# Fitting a helical minibinder to a folate pathway enzyme

The surface covered by this binder was a patchwork of helix, strand and loop, where small hydrophobic side chains lay among arginines and a phenylalanine. It belongs to 2-amino-4-hydroxy-6-hydroxymethyldihydropteridine pyrophosphokinase, a folate biosynthesis enzyme, here from Pseudomonadota.

Target sequence: MDVVGVLESVPFPVSAFVGLGANLGDPVCAVRHAVAELARIAVTRVERVSSLYRTTPVDAAGPDFINAVAEVRTALPALDLLAALHEIEHRSHRVRTYRNAPRTLDLDLLLYADTALALPGLVVPHPRMWERAFVLIPLAEIAPEKVSNSLMEAVASQAVCRVGSAESVSTPEAG

The binder was 75 residues long and met the target with two helices.

Starting design: SEEEKRKAKIFRELLKILVKEVFEAREKAKKEVEKIAKEHGLSEEQKLKLIGLAQGAINEVAYETAKEIHKILNQ

Computed backbone of the complex, before any changes:
Amino acid sequence: MDVVGVLESVPFPVSAFVGLGANLGDPVCAVRHAVAELARIAVTRVERVSSLYRTTPVDAAGPDFINAVAEVRTALPALDLLAALHEIEHRSHRVRTYRNAPRTLDLDLLLYADTALALPGLVVPHPRMWERAFVLIPLAEIAPEKVSNSLMEAVASQAVCRVGSAESVSTPEAG
Amino acid sequence: SEEEKRKAKIFRELLKILVKEVFEAREKAKKEVEKIAKEHGLSEEQKLKLIGLAQGAINEVAYETAKEIHKILNQ
Repeated sequence: MDVVGVLESVPFPVSAFVGLGANLGDPVCAVRHAVAELARIAVTRVERVSSLYRTTPVDAAGPDFINAVAEVRTALPALDLLAALHEIEHRSHRVRTYRNAPRTLDLDLLLYADTALALPGLVVPHPRMWERAFVLIPLAEIAPEKVSNSLMEAVASQAVCRVGSAESVSTPEAG
Repeated sequence: SEEEKRKAKIFRELLKILVKEVFEAREKAKKEVEKIAKEHGLSEEQKLKLIGLAQGAINEVAYETAKEIHKILNQ
């Protein structure tokens, strides 16, 4: 049974949540561009986007991360959506030439509808999302029903600071 | 079930067609707007906004089409 067969029990289009993170070059620009790229995924619509948040890596040397969470509505099965996310990451990484630095952009599939999937290369809910303030805080901003008070309390000691909007420039309304 | 499996296969096959058509239509729309912009001397900013509008409209139609395909298959 493939991923499409699992989705028979949920309505399409489905809500999915994507974690975005970057820490090299201009990470604010990288995250904002990634949000725009999500809107270009076929048969997918960006529904909501959190603010940008800054986090300090606890166990690693390196620059602060800029993180956000986006909700998309999609007709893609989970594996196809994941492949589209990987393609966005891959295009972002193609411009790197010489640094041995970590990836400039990470996109994680956090949630896909209200399903639990454990497939080769895909686990949703994302197994580490529930312990990460840089996921839970932006997620709670746009979907508070997904994050209980006890989950928020469990990550309260992790330093995460809201720093701006994930959307670049407002498009004038057609008139 | 066997019927649900059949519906899922049909949906995925129709989605592959739709996705291919979306990419082709978006590229064609971009090229046509670029041609018009060059012919009439539109600014770079105007050209990019018009491409965005055209490609956005294609995405919206495709999204609604996928939704209708799913609805039809689940009648």

Nothing here rests on binding measurements: every structure and every outcome is a computed prediction. In each trial, a script made one or two swaps in the best design so far, and the result was compared with that design. Swaps always refer to binder residues.

## Trial 1: E4->K + F11->I

Both swaps fell in the binder's first helix. E4 sat near the like charge of target E8, and F11 rested against target F12. The predicted effect was negative, and neither swap was kept.

The variant could not be placed reliably on the target, so its contacts offered no explanation. Lysine ought to suit a neighboring glutamate, which casts some suspicion on the beta-branched isoleucine, but the two were not tested apart.

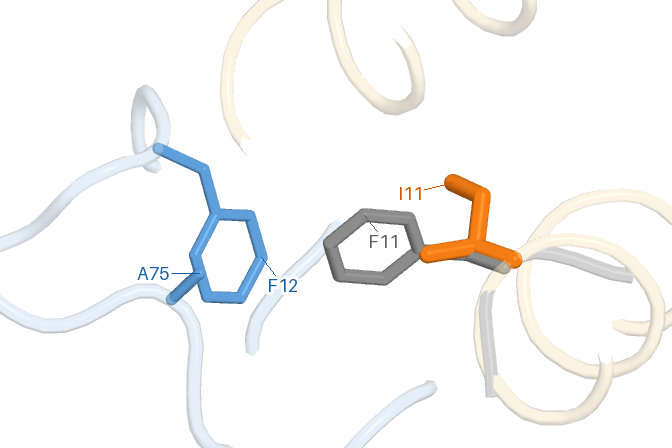
F11->I near target F12 and A75, with the variant laid onto the earlier design's pose, the old side chain in gray, the new one in orange and target residues in blue. In every panel, a dashed line is a polar contact in that particular model; only those that persist from model to model count as bonds in the text.

## Trial 2: F11->L + F23->N

Two phenylalanines in the first helix were replaced: F11, which touched target F12, and F23, which lay against target A42. This variant was a better predicted binder and became the best design so far.

Binder L11 now met target L7, while N23 made no lasting contact. Leucine may fit this hydrophobic spot more comfortably than phenylalanine or isoleucine, though the gain could equally have come from removing the ring at position 23.

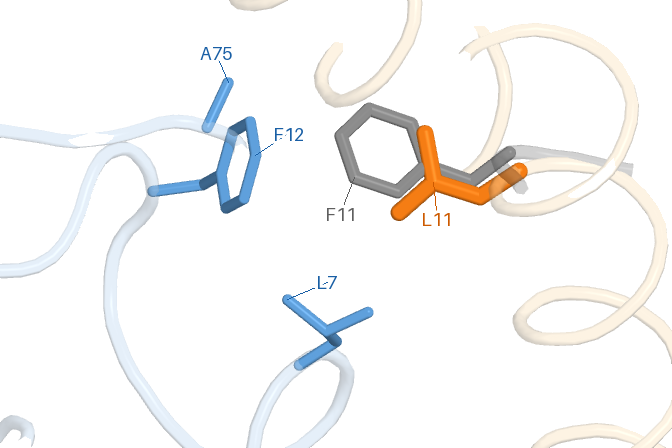
F11->L, with target L7, F12 and A75.

## Trial 3: E3->L + A66->V

E3, near the start of the first helix, had no regular partner on the target. A66, in the second helix, only grazed target F12 and A75. The pair scored far below the best design so far and was dropped.

No dependable model of the complex emerged. Losing a glutamate near a helix's N-terminus can destabilize the helix, and valine demands more room than alanine, so either swap could have been responsible.

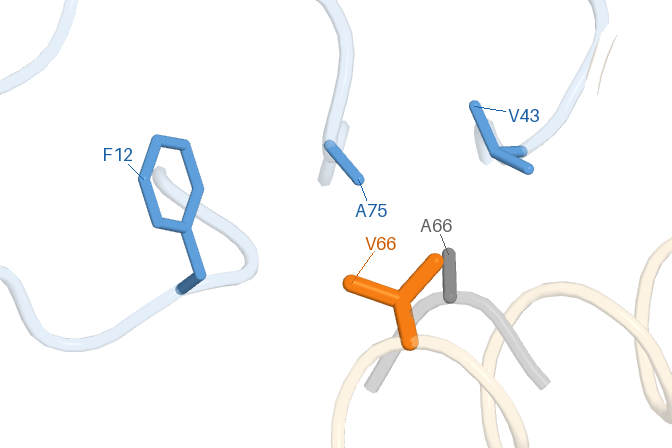
A66->V, with target F12, V43 and A75.

## Trial 4: E3->V + N59->Y

E3 again had no contact to lose. N59, in the second helix, hydrogen-bonded to the backbone of target I41, V43 and T44 and leaned on target A42. Predicted binding was much weaker, and both swaps were discarded.

The binder's position became uncertain. Asparagine's compact amide can both donate and accept hydrogen bonds, and a bulky tyrosine probably could not reproduce that fit to the backbone. The swap at position 3 may have added to the loss.

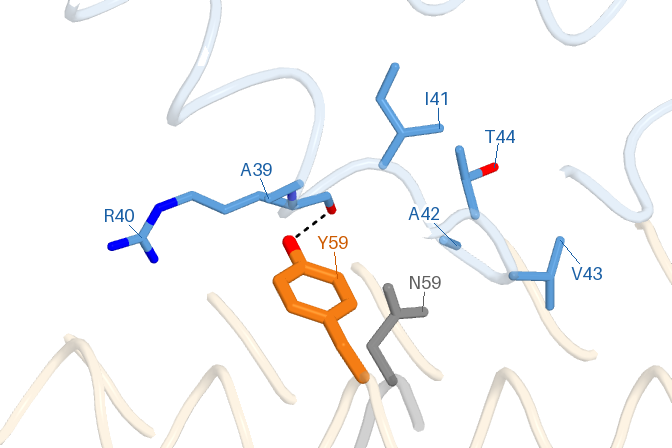
N59->Y beside the target stretch from A39 to T44.

## Trial 5: K35->E + A66->V

K35, in the first helix, made no consistent contact with the target, and A66 lightly brushed target F12 and A75. Together the swaps were predicted to be advantageous, and both were carried forward.

Binder V66 nestled against target F12, V43 and A75, and binder L11 gained a contact with target F12. E35 found no partner. Fuller hydrophobic packing is a plausible reason, although the charge reversal could have helped indirectly. Since valine was accommodated here, the loss in trial 3 more likely involved E3->L.

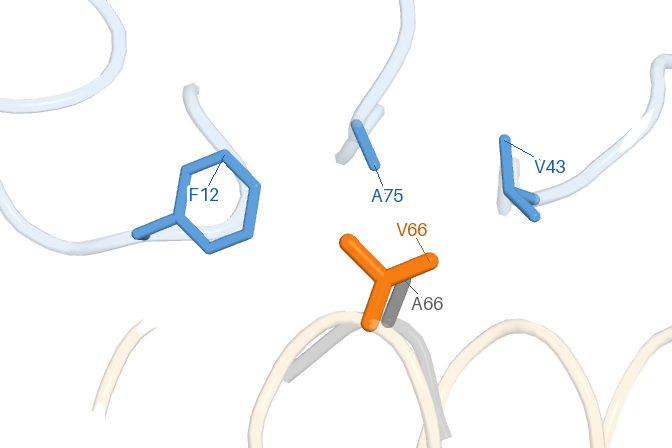
A66->V among target F12, V43 and A75.

## Trial 6: A62->G

A62, in the second helix, made only glancing contact with target V43. Removing its methyl group was predicted to be severely damaging, so alanine stayed.

There was no trustworthy pose to inspect, and so light a contact hardly explains so large a loss. Glycine favors helices much less than alanine does, and it may have loosened the segment carrying binder N59 and Y63.

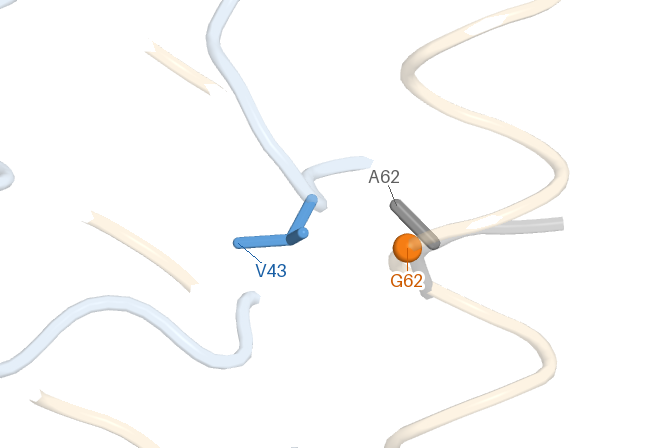
A62->G next to target V43.

## Trial 7: K7->Y + E60->W

K7, in the first helix, just reached target L7, while E60, in the second, formed a salt bridge with target R45. With aromatic residues at both positions, the design was a far poorer predicted binder and was set aside.

Its placement on the target was unresolved. Tryptophan cannot supply the negative charge that paired with the arginine, which is one likely cost, but the tyrosine's share is unknown.

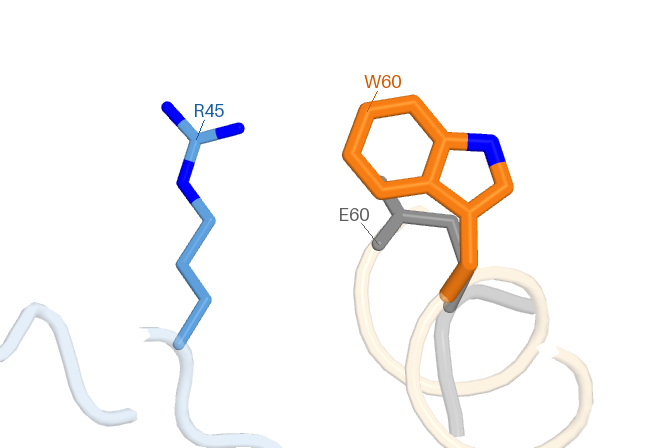
E60->W, with target R45.

## Trial 8: R26->Q

R26, in the first helix, donated a hydrogen bond to the backbone of target R40. Predicted binding was stronger with glutamine, and this became the best design so far.

Binder Q26 kept the backbone hydrogen bond. Contacts also appeared elsewhere: binder L18 with target V43, binder V22 with target A42, and binder Q55 with target R40. Glutamine probably offered the same bond without bringing a positive charge close to the target's arginine, letting the neighboring residues settle in.

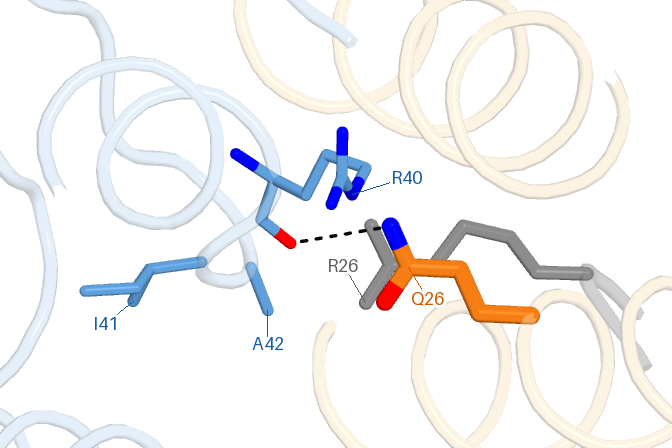
R26->Q, with target R40, I41 and A42.

## Trial 9: V22->W + K67->A

V22, in the first helix, sat against target A42. K67, in the second, lay along target P13, near the like charge of target R45. The predicted effect was strongly negative, and the swaps were not kept.

The modelled complex was too uncertain to read. Tryptophan may have been too large for the space beside the target loop, while alanine would have given up lysine's long reach to the proline. Any relief of charge repulsion was evidently not enough.

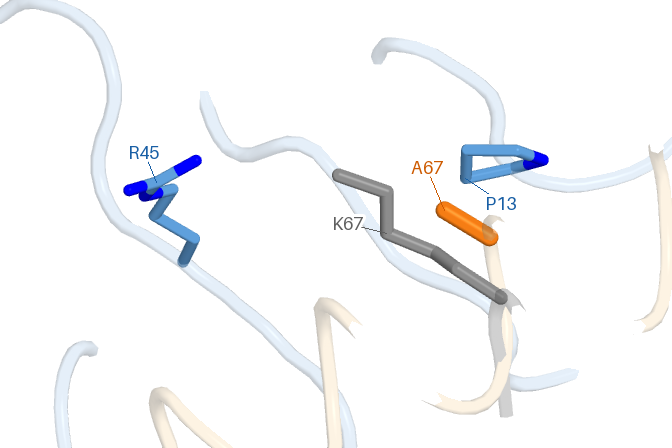
K67->A, with target P13 and R45.

## Trial 10: L11->K + Y63->E

L11 touched target F12, and Y63, in the second helix, spread across target P13, V43, T44, R45 and R73. The variant scored far below the best design so far, which stayed unchanged.

No convincing bound arrangement was found. Both swaps put a charge where a largely nonpolar side chain had covered the target. Glutamate might seem a good match for the nearby arginines, but it probably could not replace the broad face of the tyrosine ring.

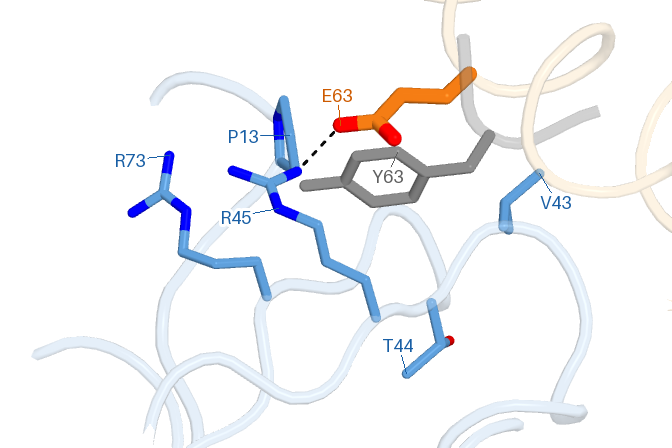
Y63->E, with target P13, V43, T44, R45 and R73.

## Trial 11: N59->Y

This time N59 was changed alone. It hydrogen-bonded to the backbone of target A39, I41, V43 and T44, and also touched target A42. Tyrosine made the design a much poorer predicted binder, so asparagine was retained.

As in trial 4, the binder had no reliable pose, but here a single swap was enough to cause the loss. Backbone hydrogen bonds need precise distances and angles, and the large ring likely broke that network while crowding the loop.

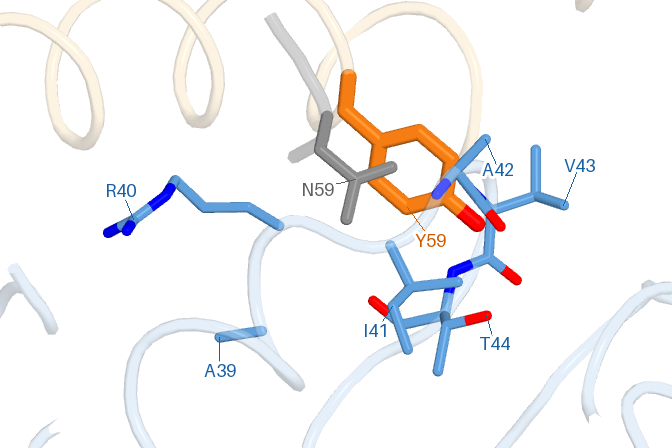
N59->Y, with the variant laid onto the earlier design's pose beside target A39 to T44.

## Trial 12: R12->Q + A62->E

Both original residues were in only faint contact, R12 in the first helix with target D2 and V4, and A62 with target V43. The combination was predicted to be highly damaging and was rejected.

New contacts could not be assigned with confidence. Glutamate at 62 would push a larger, charged group toward a hydrophobic valine, and glutamine at 12 would lose any charge attraction to target D2. Taken with trial 6, this suggests that position 62 suits a small, helix-friendly residue, although A62->E was not isolated.

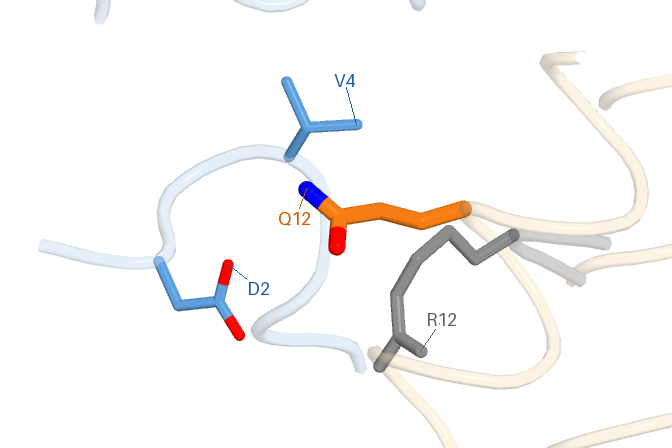
R12->Q, with target D2 and V4.

## Trial 13: E60->T + E64->H

E60 and E64, one turn apart on the second helix, each formed a salt bridge with target R45. Predicted binding was far weaker after the swaps, and both glutamates stayed.

Neither T60 nor H64 held a stable contact with the target, and binder V19 lost its contact with target L76. The vanished salt bridges are the likeliest explanation, in line with trial 7, though the result does not show which glutamate mattered more.

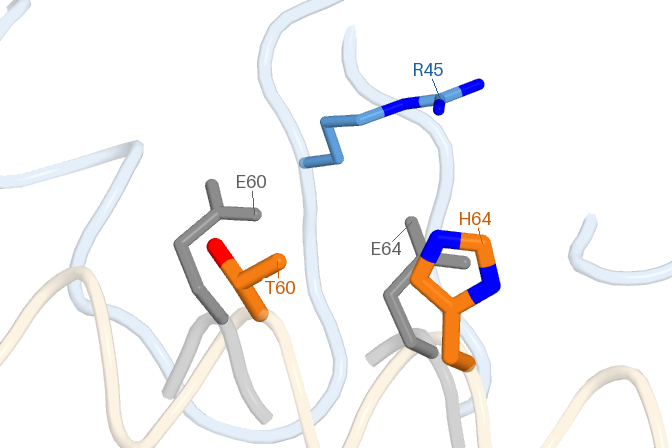
E60->T + E64->H, with target R45.

## Trial 14: Q26->R + H70->R

Q26, hydrogen-bonded to the backbone of target R40, went back to arginine. H70, late in the second helix, had rested on target F12. The predicted effect was large and negative, so neither swap was adopted.

The variant lacked a well-defined position on the target. Trial 8 had already favored glutamine at 26, but earlier designs with arginine there still had clear poses. That hints at a further cost from H70->R, perhaps through the loss of ring-to-ring contact.

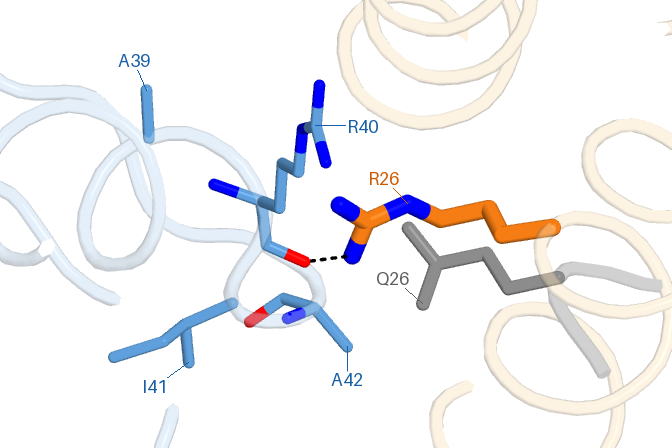
Q26->R, with target A39, R40, I41 and A42.

## Trial 15: G56->E + V66->A

G56, in the second helix, scarcely met target R40. V66, in contact with target F12, V43 and A75, returned to alanine. This variant scored above the best design so far, and both swaps were kept.

Binder E56 lay against target R40 and formed a salt bridge with it. A66 kept close contact only with target V43, and binder V19 no longer reached target L76. The new charge pair, perhaps helped by replacing a glycine within a helix, plausibly outweighed the lost packing, but neither swap was tested alone.

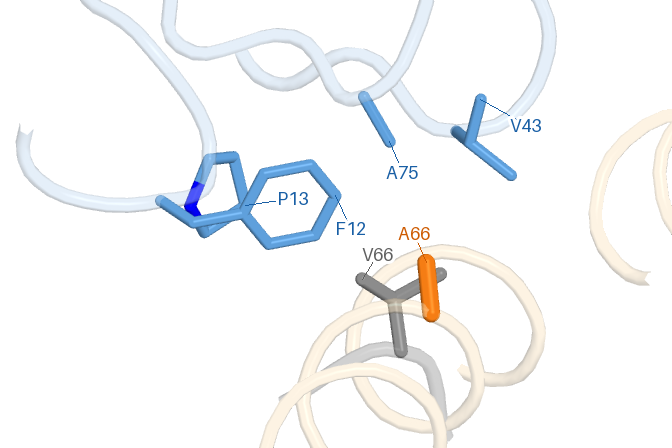
V66->A, with target F12, P13, V43 and A75.

## The final design

The best design overall came from trial 15.

Final sequence: SEEEKRKAKILRELLKILVKEVNEAQEKAKKEVEEIAKEHGLSEEQKLKLIGLAQEAINEVAYETAKEIHKILNQ

It differed from the start by F11->L + F23->N + R26->Q + K35->E + G56->E. It was a far better predicted binder than the starting design, and its interface was modelled with confidence.

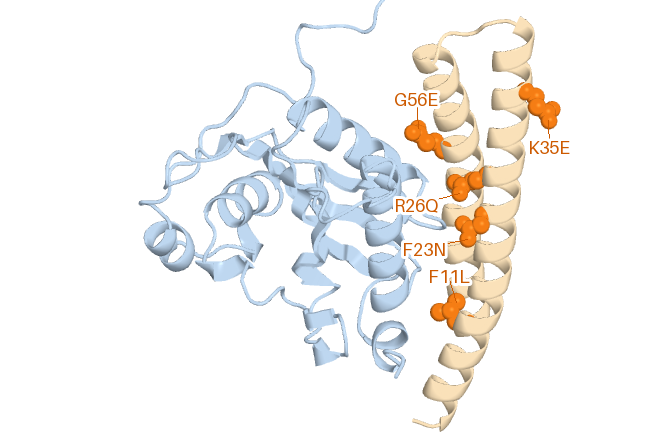
The whole final complex, with the target in pale blue, the binder in pale orange and the side chains that differ from the start as orange spheres.

## What this target wants from a binder

The predictions favor neutral amides facing the target backbone from A39 to T44: asparagine at binder position 59 and glutamine at 26. They also favor alanine over glycine at 62. These preferences have the clearest support, because each was tested by a single swap.

Opposite the target's arginines, they favor acidic side chains, with binder E56 meeting target R40 and binder E60 and E64 meeting target R45. Binder R12 made the reverse pairing with target D2 in the final model.

The hydrophobic part of the site appears to want close nonpolar cover. Binder Y63 provided a broad ring, binder L11 and H70 met target F12, and binder K67 lay along target P13. Binder L15, L18, V19 and V22 covered target A42, V43 and A75, and position 66 accommodated either alanine or valine.

The predictions argue against tyrosine at binder position 59, glycine at 62, arginine at 26 and removing both glutamates that face target R45. With less certainty, since the swaps came in pairs, they also disfavor a bulky ring at 22, charges at 11, 62, 63 or 70, and a hydrophobic replacement for binder E3.